Researcher: Which surface of the target, a bacterial PaaI family thioesterase, does the binder cover?

Modeller: It lies across a proline-rich loop near the N-terminus, the edge of a sheet with its adjoining turn, and parts of nearby helices. Every structure and binding effect here is computed, and none is measured.

Researcher: The target sequence is MDTSPAPPLLNPFADLIGLRFSECVQGESVCHLALTPALLNPYGVAHGAVLYALADTGMGKALVSLLDAGQRCATIEIKISYFRPMTAGEVRCEAKVVHKGGRVAFLEATLYQGQEAAGQATGTFAIFAARPGR

The starting design, an 88-residue helical minibinder, is SEEEEEEERFFDELEDLLDEAKRLKKKNLPPEEAKRLFRKLRRKIRKLFAANPEFSAIFLEFDPYLASFDDIIKFAEFVREYREERRR

Backbone model:
């Protein structure tokens, strides 16, 4: 009965917070998130952890777009700065690979509302071989 | 029959789009050119499914997630496996 392969596009955490990608090609990515009341902190502004998720996920997908099928990546560290509060509407995160070595890559991301930058991140990611069957 | 011919044409075109996605993923194109070709390929996928309502339900679940060449490849492979299950 249920021997069909599951859709490989499901991402439970992204679905939970409403994070979606519009484009991830050749080391650059764009993702989006609508600020719902559940995603705000007690002061009515976007939770910093939610904005971090946009940057982390966006950087990771940008890097994956340059990897072979036998490779994976993982976050080593991210530094993020928030320039101004965001209270409603859509947040857009634009991420790009700045430098890719064999084992380590450096990325940056910018958070926007409309045309205005509202935060920025830099990150380092590890690149490694995927194990067979994983 | 007309239905069999329509299904065969659909899967022939799906295989062509799958092959194109794989080729474009492997090219070392400048980012702006790669984005343009990706958007063109995504429009072809959307047009293919819009013209073939029998497969629209499957497509609606994947369309919000088609953001990369890998997403298109995984989607096309999933639809191909759907056909094989119907033939068993």
């Amino acid at each position: 009965m249920d021997t069909s392969p599951a859709p490989p596009l499901l991402n439970p955490f992204a679905d939970l917070i409403g994070l979606r990608f519009s484009e991830c090609v050749q080391g650059e990515s764009v993702c989006h998130l609508a600020l719902t009341p559940a995603l705000l902190n007690p002061y009515g502004v976007a939770h910093g952890a939610v904005l971090y998720a946009l940057a982390d996920t966006g950087m990771g997908k940008a890097l994956v777009s340059l990897l072979d099928a036998g490779q994976r990546c993982a976050t080593i560290e991210i530094k993020i700065s928030y320039f101004r509060p965001m209270t409603a509407g859509e947040v857009r995160c634009e991420a790009k690979v700045v430098h890719k070595g064999g084992r380590v890559a450096f990325l940056e991301a910018t958070l926007y509302q409309g045309q205005e930058a509202a935060g920025q991140a830099t990150g380092t990611f590890a690149i490694f071989a995927a194990r067979p069957g994983r | 029959s007309e239905e069999e011919e329509e299904e065969e044409r659909f899967f022939d075109e799906l295989e062509d789009l799958l092959d194109e996605a794989k080729r474009l993923k492997k090219k070392n194109l400048p980012p702006e050119e790669a984005k343009r070709l990706f958007r063109k390929l995504r429009r072809k996928i959307r047009k293919l499914f819009a013209a073939n309502p029998e497969f629209s339900a499957i497509f609606l679940e994947f369309d919000p997630y088609l953001a990369s060449f890998d997403d298109i490849i995984k989607f096309a492979e999933f639809v191909r496996e759907y056909r094989e299950e119907r033939r068993r």

The first step is Leu66Gln. What does that binder leucine touch?

Modeller: It sits in a loop and only grazes target Leu9. Glutamine ranks far worse, with no reliable placement on the target. So faint a contact hardly explains that, but leucine may support the binder's own loop in a way a polar amide cannot.

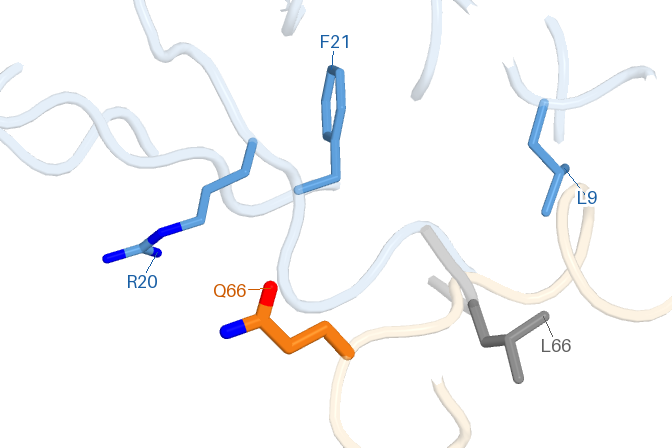
Binder change Leu66Gln, overlaid on the earlier pose near target Leu9, Arg20 and Phe21, with the old side chain gray, the new one orange and target residues blue. Throughout, dashed lines are the polar contacts of just the one model drawn; the text follows the consensus of the predictions, so the two can differ.

Researcher: What about Phe69Ile, in the binder's fourth helix?

Modeller: The phenylalanine rests against target Val25. This change also ranks far worse and leaves the binding mode uncertain. Isoleucine is hydrophobic too, but it is shorter and branches near the backbone, so it probably cannot fill the ring's space.

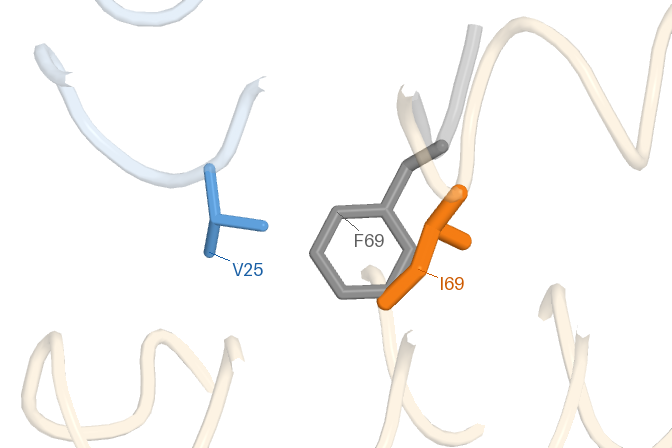
Binder change Phe69Ile beside target Val25.

Researcher: And Lys74Glu, further along that helix?

Modeller: Lys74 lies against target Pro8. With glutamate the design ranks worse, and no dependable pose emerges. Lysine's long carbon chain may suit the proline ring better, though the charge reversal could also matter. The starting design remains the parent sequence.

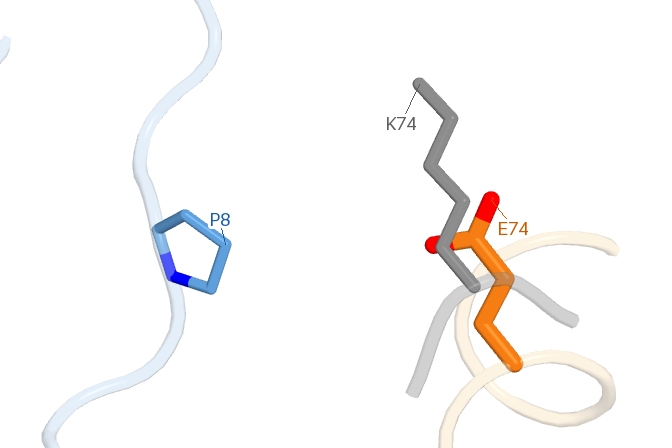
Binder change Lys74Glu beside target Pro8.

Researcher: How does Pro31Val fare?

Modeller: Pro31 opens the binder's second helix and touches target Gln26. Valine ranks better and enters the parent sequence. It keeps Gln26 and adds target Glu28, so broader coverage of this turn may be the benefit. Some contacts disappear: binder Lys35 with target Glu23, binder Phe69 with target Val25, and the hydrogen bond from binder Arg42 to the backbone of target Ser22.

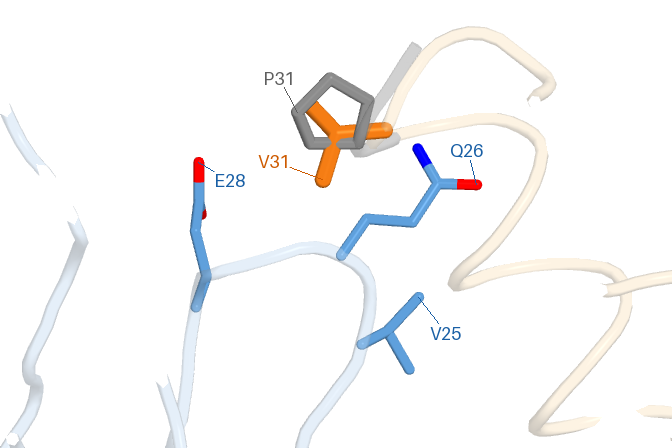
Binder change Pro31Val with target Val25, Gln26 and Glu28.

Researcher: What happens with Leu29Thr, in the loop just before it?

Modeller: The backbone of binder Leu29 hydrogen-bonds to target Gln26. Threonine ranks far worse, and the binder cannot be placed with confidence. Threonine offers the same backbone atoms, so I suspect the leucine side chain holds the loop in position.

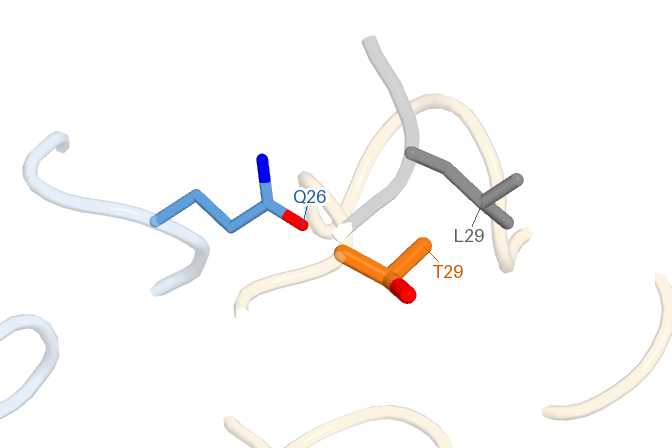
Binder change Leu29Thr, overlaid on the earlier pose near target Gln26.

Researcher: Next is Phe38Trp, in the second helix.

Modeller: Phe38 covers Glu23 and Val25 on the target's strand. The larger ring ranks worse. It touches the same residues, and binder Tyr65 even gains target Leu10, so the contacts do not account for the decline. The space may simply fit phenylalanine more closely.

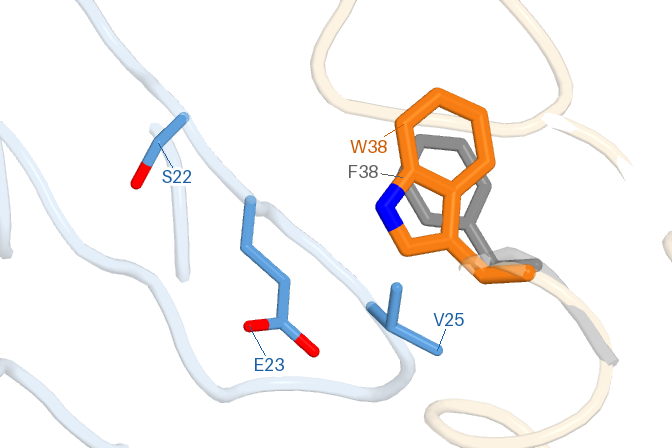
Binder change Phe38Trp with target Ser22, Glu23 and Val25.

Researcher: And Ala34Leu, one helical turn earlier?

Modeller: Ala34 sits against target Gln26. Leucine ranks about the same, so the parent sequence keeps alanine. The Gln26 contact persists and binder Lys35 regains target Glu23, but binder Leu29 loses its backbone bond to Gln26. The extra bulk seems tolerated without adding anything overall.

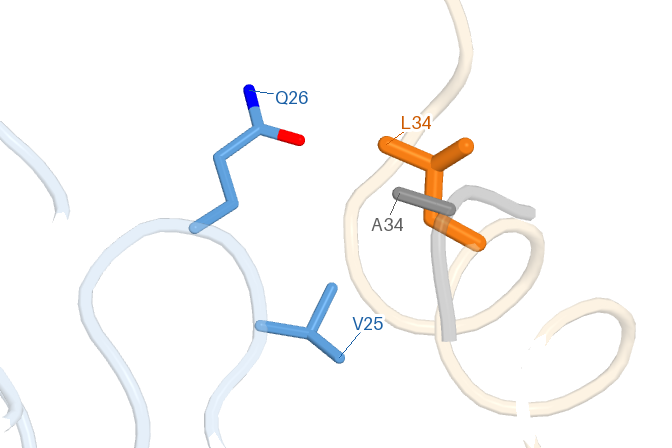
Binder change Ala34Leu with target Val25 and Gln26.

Researcher: What does Leu66Val do?

Modeller: It replaces the loop leucine that brushes target Leu9, and the result ranks worse. Valine makes no lasting target contact, although binder Phe69 returns to target Val25. Taken with the glutamine result, this suggests that the position needs leucine's length and shape as well as its hydrophobicity.

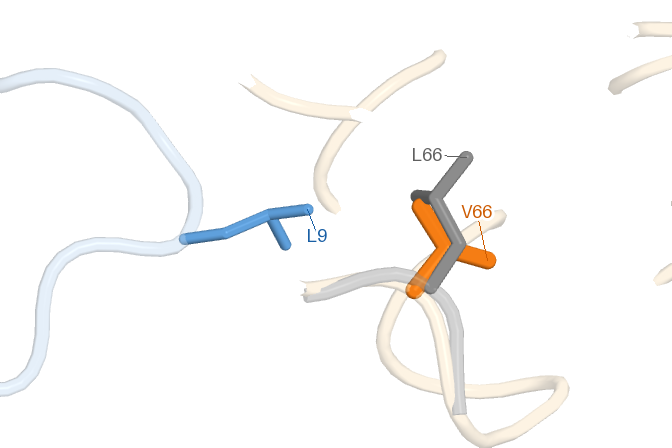
Binder change Leu66Val beside target Leu9.

Researcher: How about Phe78Trp, in the fourth helix?

Modeller: Phe78 touches target Pro5 and Pro7 in the starting design, but has no consistent partner in the current parent sequence. Tryptophan ranks better and is carried forward. It lies against target Pro5 and Pro8. Aromatic faces pair well with proline rings, and the broader indole probably spans this loop more easily.

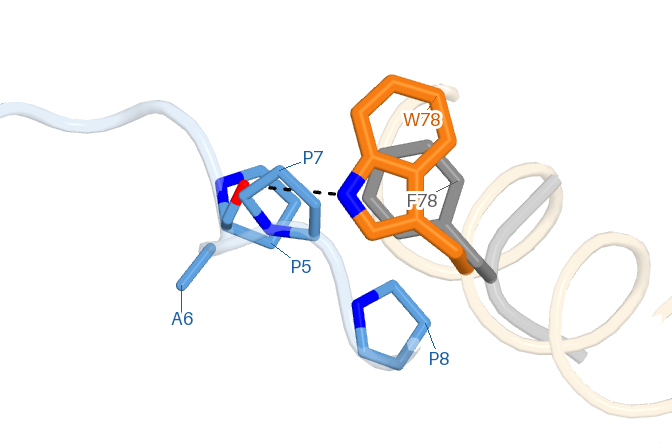
Binder change Phe78Trp with target Pro5, Ala6, Pro7 and Pro8.

Researcher: With that tryptophan present, what does Leu29Thr do?

Modeller: Leu29 still bonds through its backbone to target Gln26. Once again threonine ranks far worse, without a trustworthy pose. The added contact at the proline-rich loop apparently cannot make up for whatever leucine provides here.

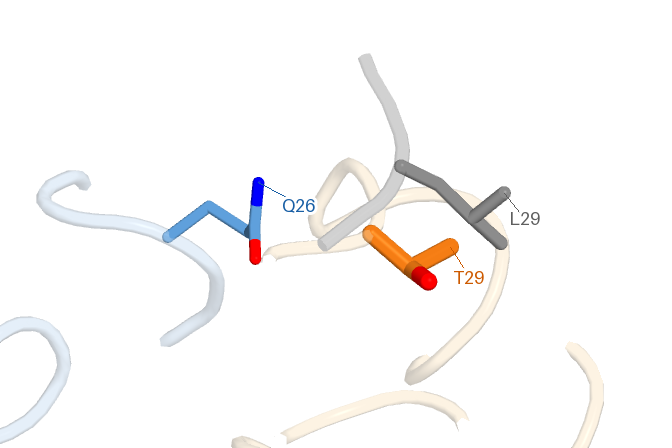
Binder change Leu29Thr, superimposed on the earlier pose beside target Gln26.

Researcher: And its neighbour, Pro30Ala?

Modeller: This loop proline makes only glancing contact with target Gln26. The ranking is essentially unchanged, and proline stays. Alanine has no persistent target contact, which suggests that neither the light touch nor proline's rigidity matters much here.

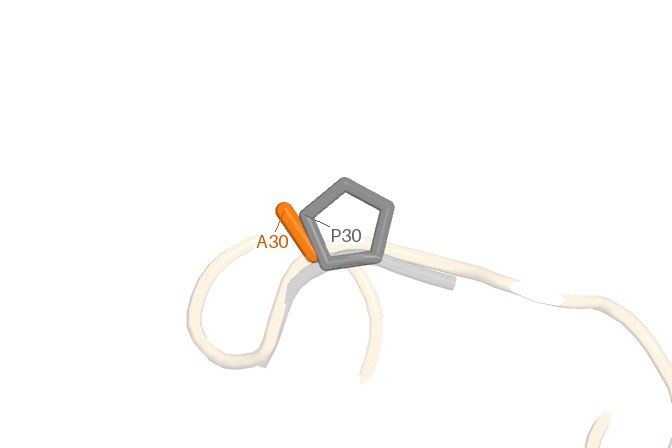
Binder change Pro30Ala, with no target residue close enough to be drawn.

Researcher: What about Asp71Glu, in the fourth helix?

Modeller: Asp71 touches target Leu9 and forms a salt bridge with target Lys61. The variant ranks far worse, and its position on the target becomes uncertain. The charge is unchanged, so the extra methylene group is the likely problem, perhaps by upsetting the spacing.

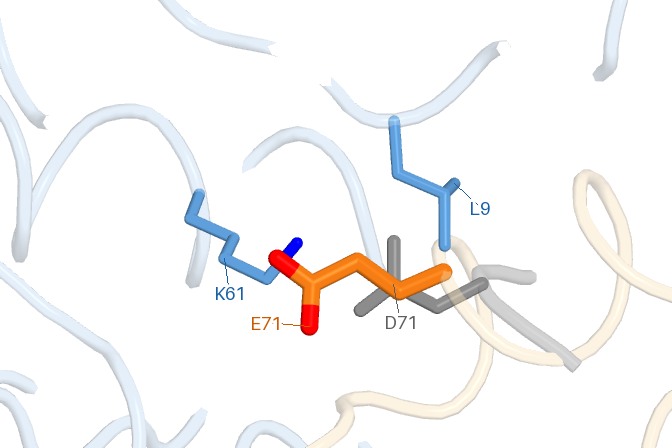
Binder change Asp71Glu, overlaid on the earlier pose near target Leu9 and Lys61.

Researcher: How does Tyr65Lys turn out, in the third helix?

Modeller: Tyr65 contacts target Leu9 and Asp15, and hydrogen-bonds to the aspartate. Lysine ranks better and joins the parent sequence. It forms a salt bridge with Asp15 and lies against target Leu10, plausibly a good match for a carbon chain with a positive tip. Binder Lys25 also gains hydrogen bonds to the backbone of target Val64 and Leu67, and binder Trp78 adds target Pro7, while binder Lys35 packs less against target Glu28. The benefit may therefore extend beyond the new charge pair.

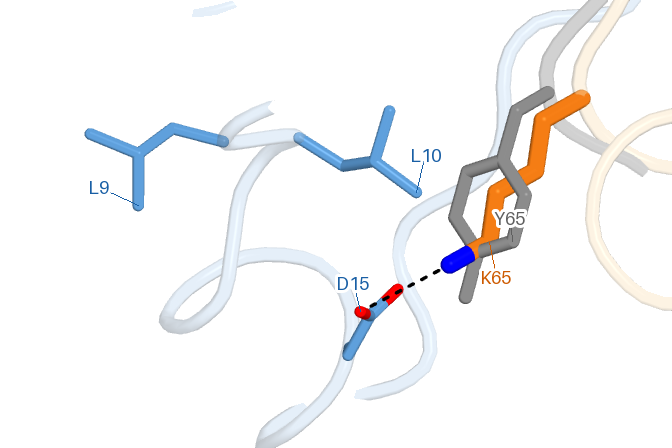
Binder change Tyr65Lys with target Leu9, Leu10 and Asp15.

Researcher: What is the effect of Phe38Asn?

Modeller: It removes the ring covering target Glu23 and Val25, and the design ranks worse. Asparagine retains only Val25. Binder Lys35 recovers its packing on target Glu28, but binder Lys25, Asn28 and Ala67 lose contacts with target Val64, Gln26 and Glu23, respectively. Since both a larger ring and a small polar group do worse, phenylalanine's size and shape seem to suit this spot.

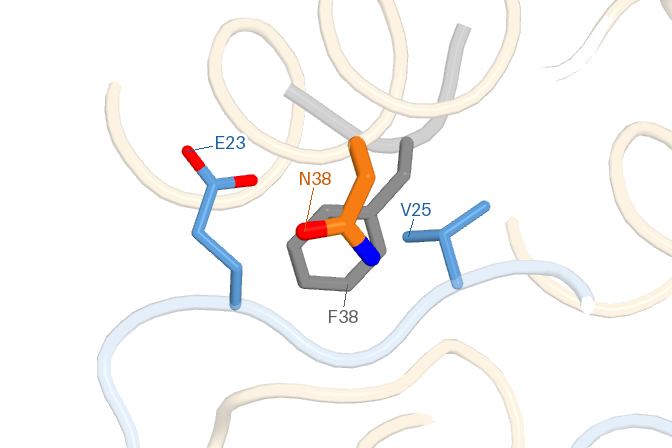
Binder change Phe38Asn with target Glu23 and Val25.

Researcher: And Asp71Glu, now that the binder has Lys65?

Modeller: Here the aspartate's only target contact is the salt bridge with Lys61. Glutamate ranks worse, a milder setback than before. It keeps the bridge and touches target Leu9, and binder Lys35, Lys65 and Ala67 pick up some packing. However, binder Lys25 loses both bonds to the target backbone, and binder Asn28 loses its bond to target Gln26. The longer side chain may preserve the charge pair at the cost of shifting the binder.

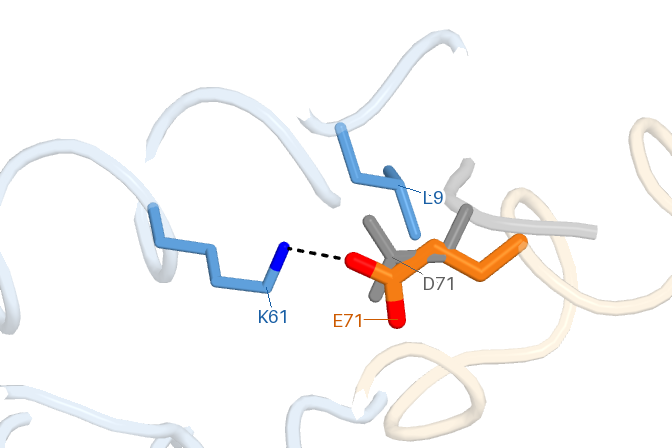
Binder change Asp71Glu with target Leu9 and Lys61.

Researcher: What about Lys35His, in the second helix?

Modeller: Lys35 leans on target Val25 and forms a salt bridge with target Glu28. Histidine ranks worse. It keeps Val25 and hydrogen-bonds to target Glu23, but the Glu28 bridge is gone. Binder Arg39 and Arg42 gain contacts with Glu23, and binder Ala34 with Val25, while binder Asn28 loses target Gln26 and binder Ala67 loses Glu23. A shorter, mostly neutral side chain probably cannot replace lysine's reach and charge.

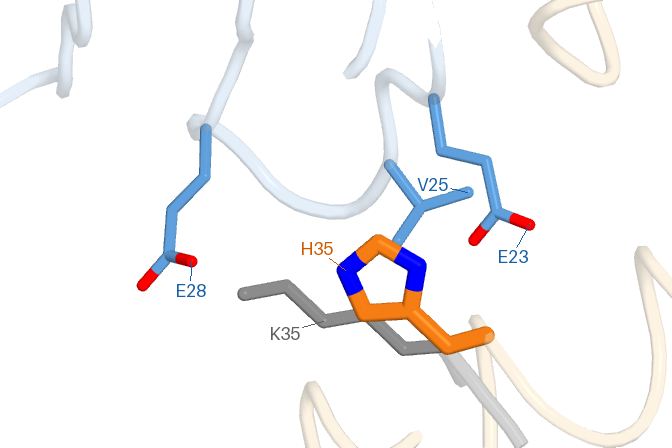
Binder change Lys35His with target Glu23, Val25 and Glu28.

Researcher: Which design comes out best overall?

Modeller: The one carrying Pro31Val/Tyr65Lys/Phe78Trp. It ranks far better than the starting design, and its predicted interface is confident.

Its sequence is SEEEEEEERFFDELEDLLDEAKRLKKKNLPVEEAKRLFRKLRRKIRKLFAANPEFSAIFLEFDPKLASFDDIIKFAEWVREYREERRR

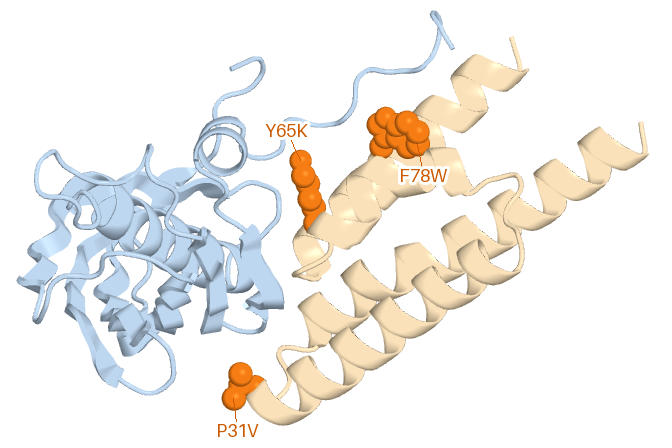
The whole final complex, with the target pale blue, the binder pale orange and the side chains that differ from the start as orange spheres.

Researcher: What does this target want from a binder?

Modeller: The predictions favor a broad aromatic, binder Trp78, against target Pro5, Pro7 and Pro8, with binder Phe62 also meeting Pro8. Along the target's strand and turn, they favor binder Phe38 over Glu23 and Val25, and the compact, hydrophobic binder Val31 against Gln26 and Glu28. Backbone hydrogen bonds join binder Ala67 to target Cys24 and binder Leu29 to target Gln26, though their individual contributions are not isolated.

They also favor opposite charges with suitable reach: binder Lys65 for target Asp15, binder Lys35 for target Glu28, and the short binder Asp71 for target Lys61.

Binder positions 30 and 34 tolerate the changes tried, without gain. The predictions argue against resizing Phe38, lengthening Asp71, swapping Lys35 for histidine or reversing the charge of Lys74. They also favor keeping binder Leu29, Leu66 and Phe69, whose side chains touch the target little in the final model but may hold the binding surface in shape.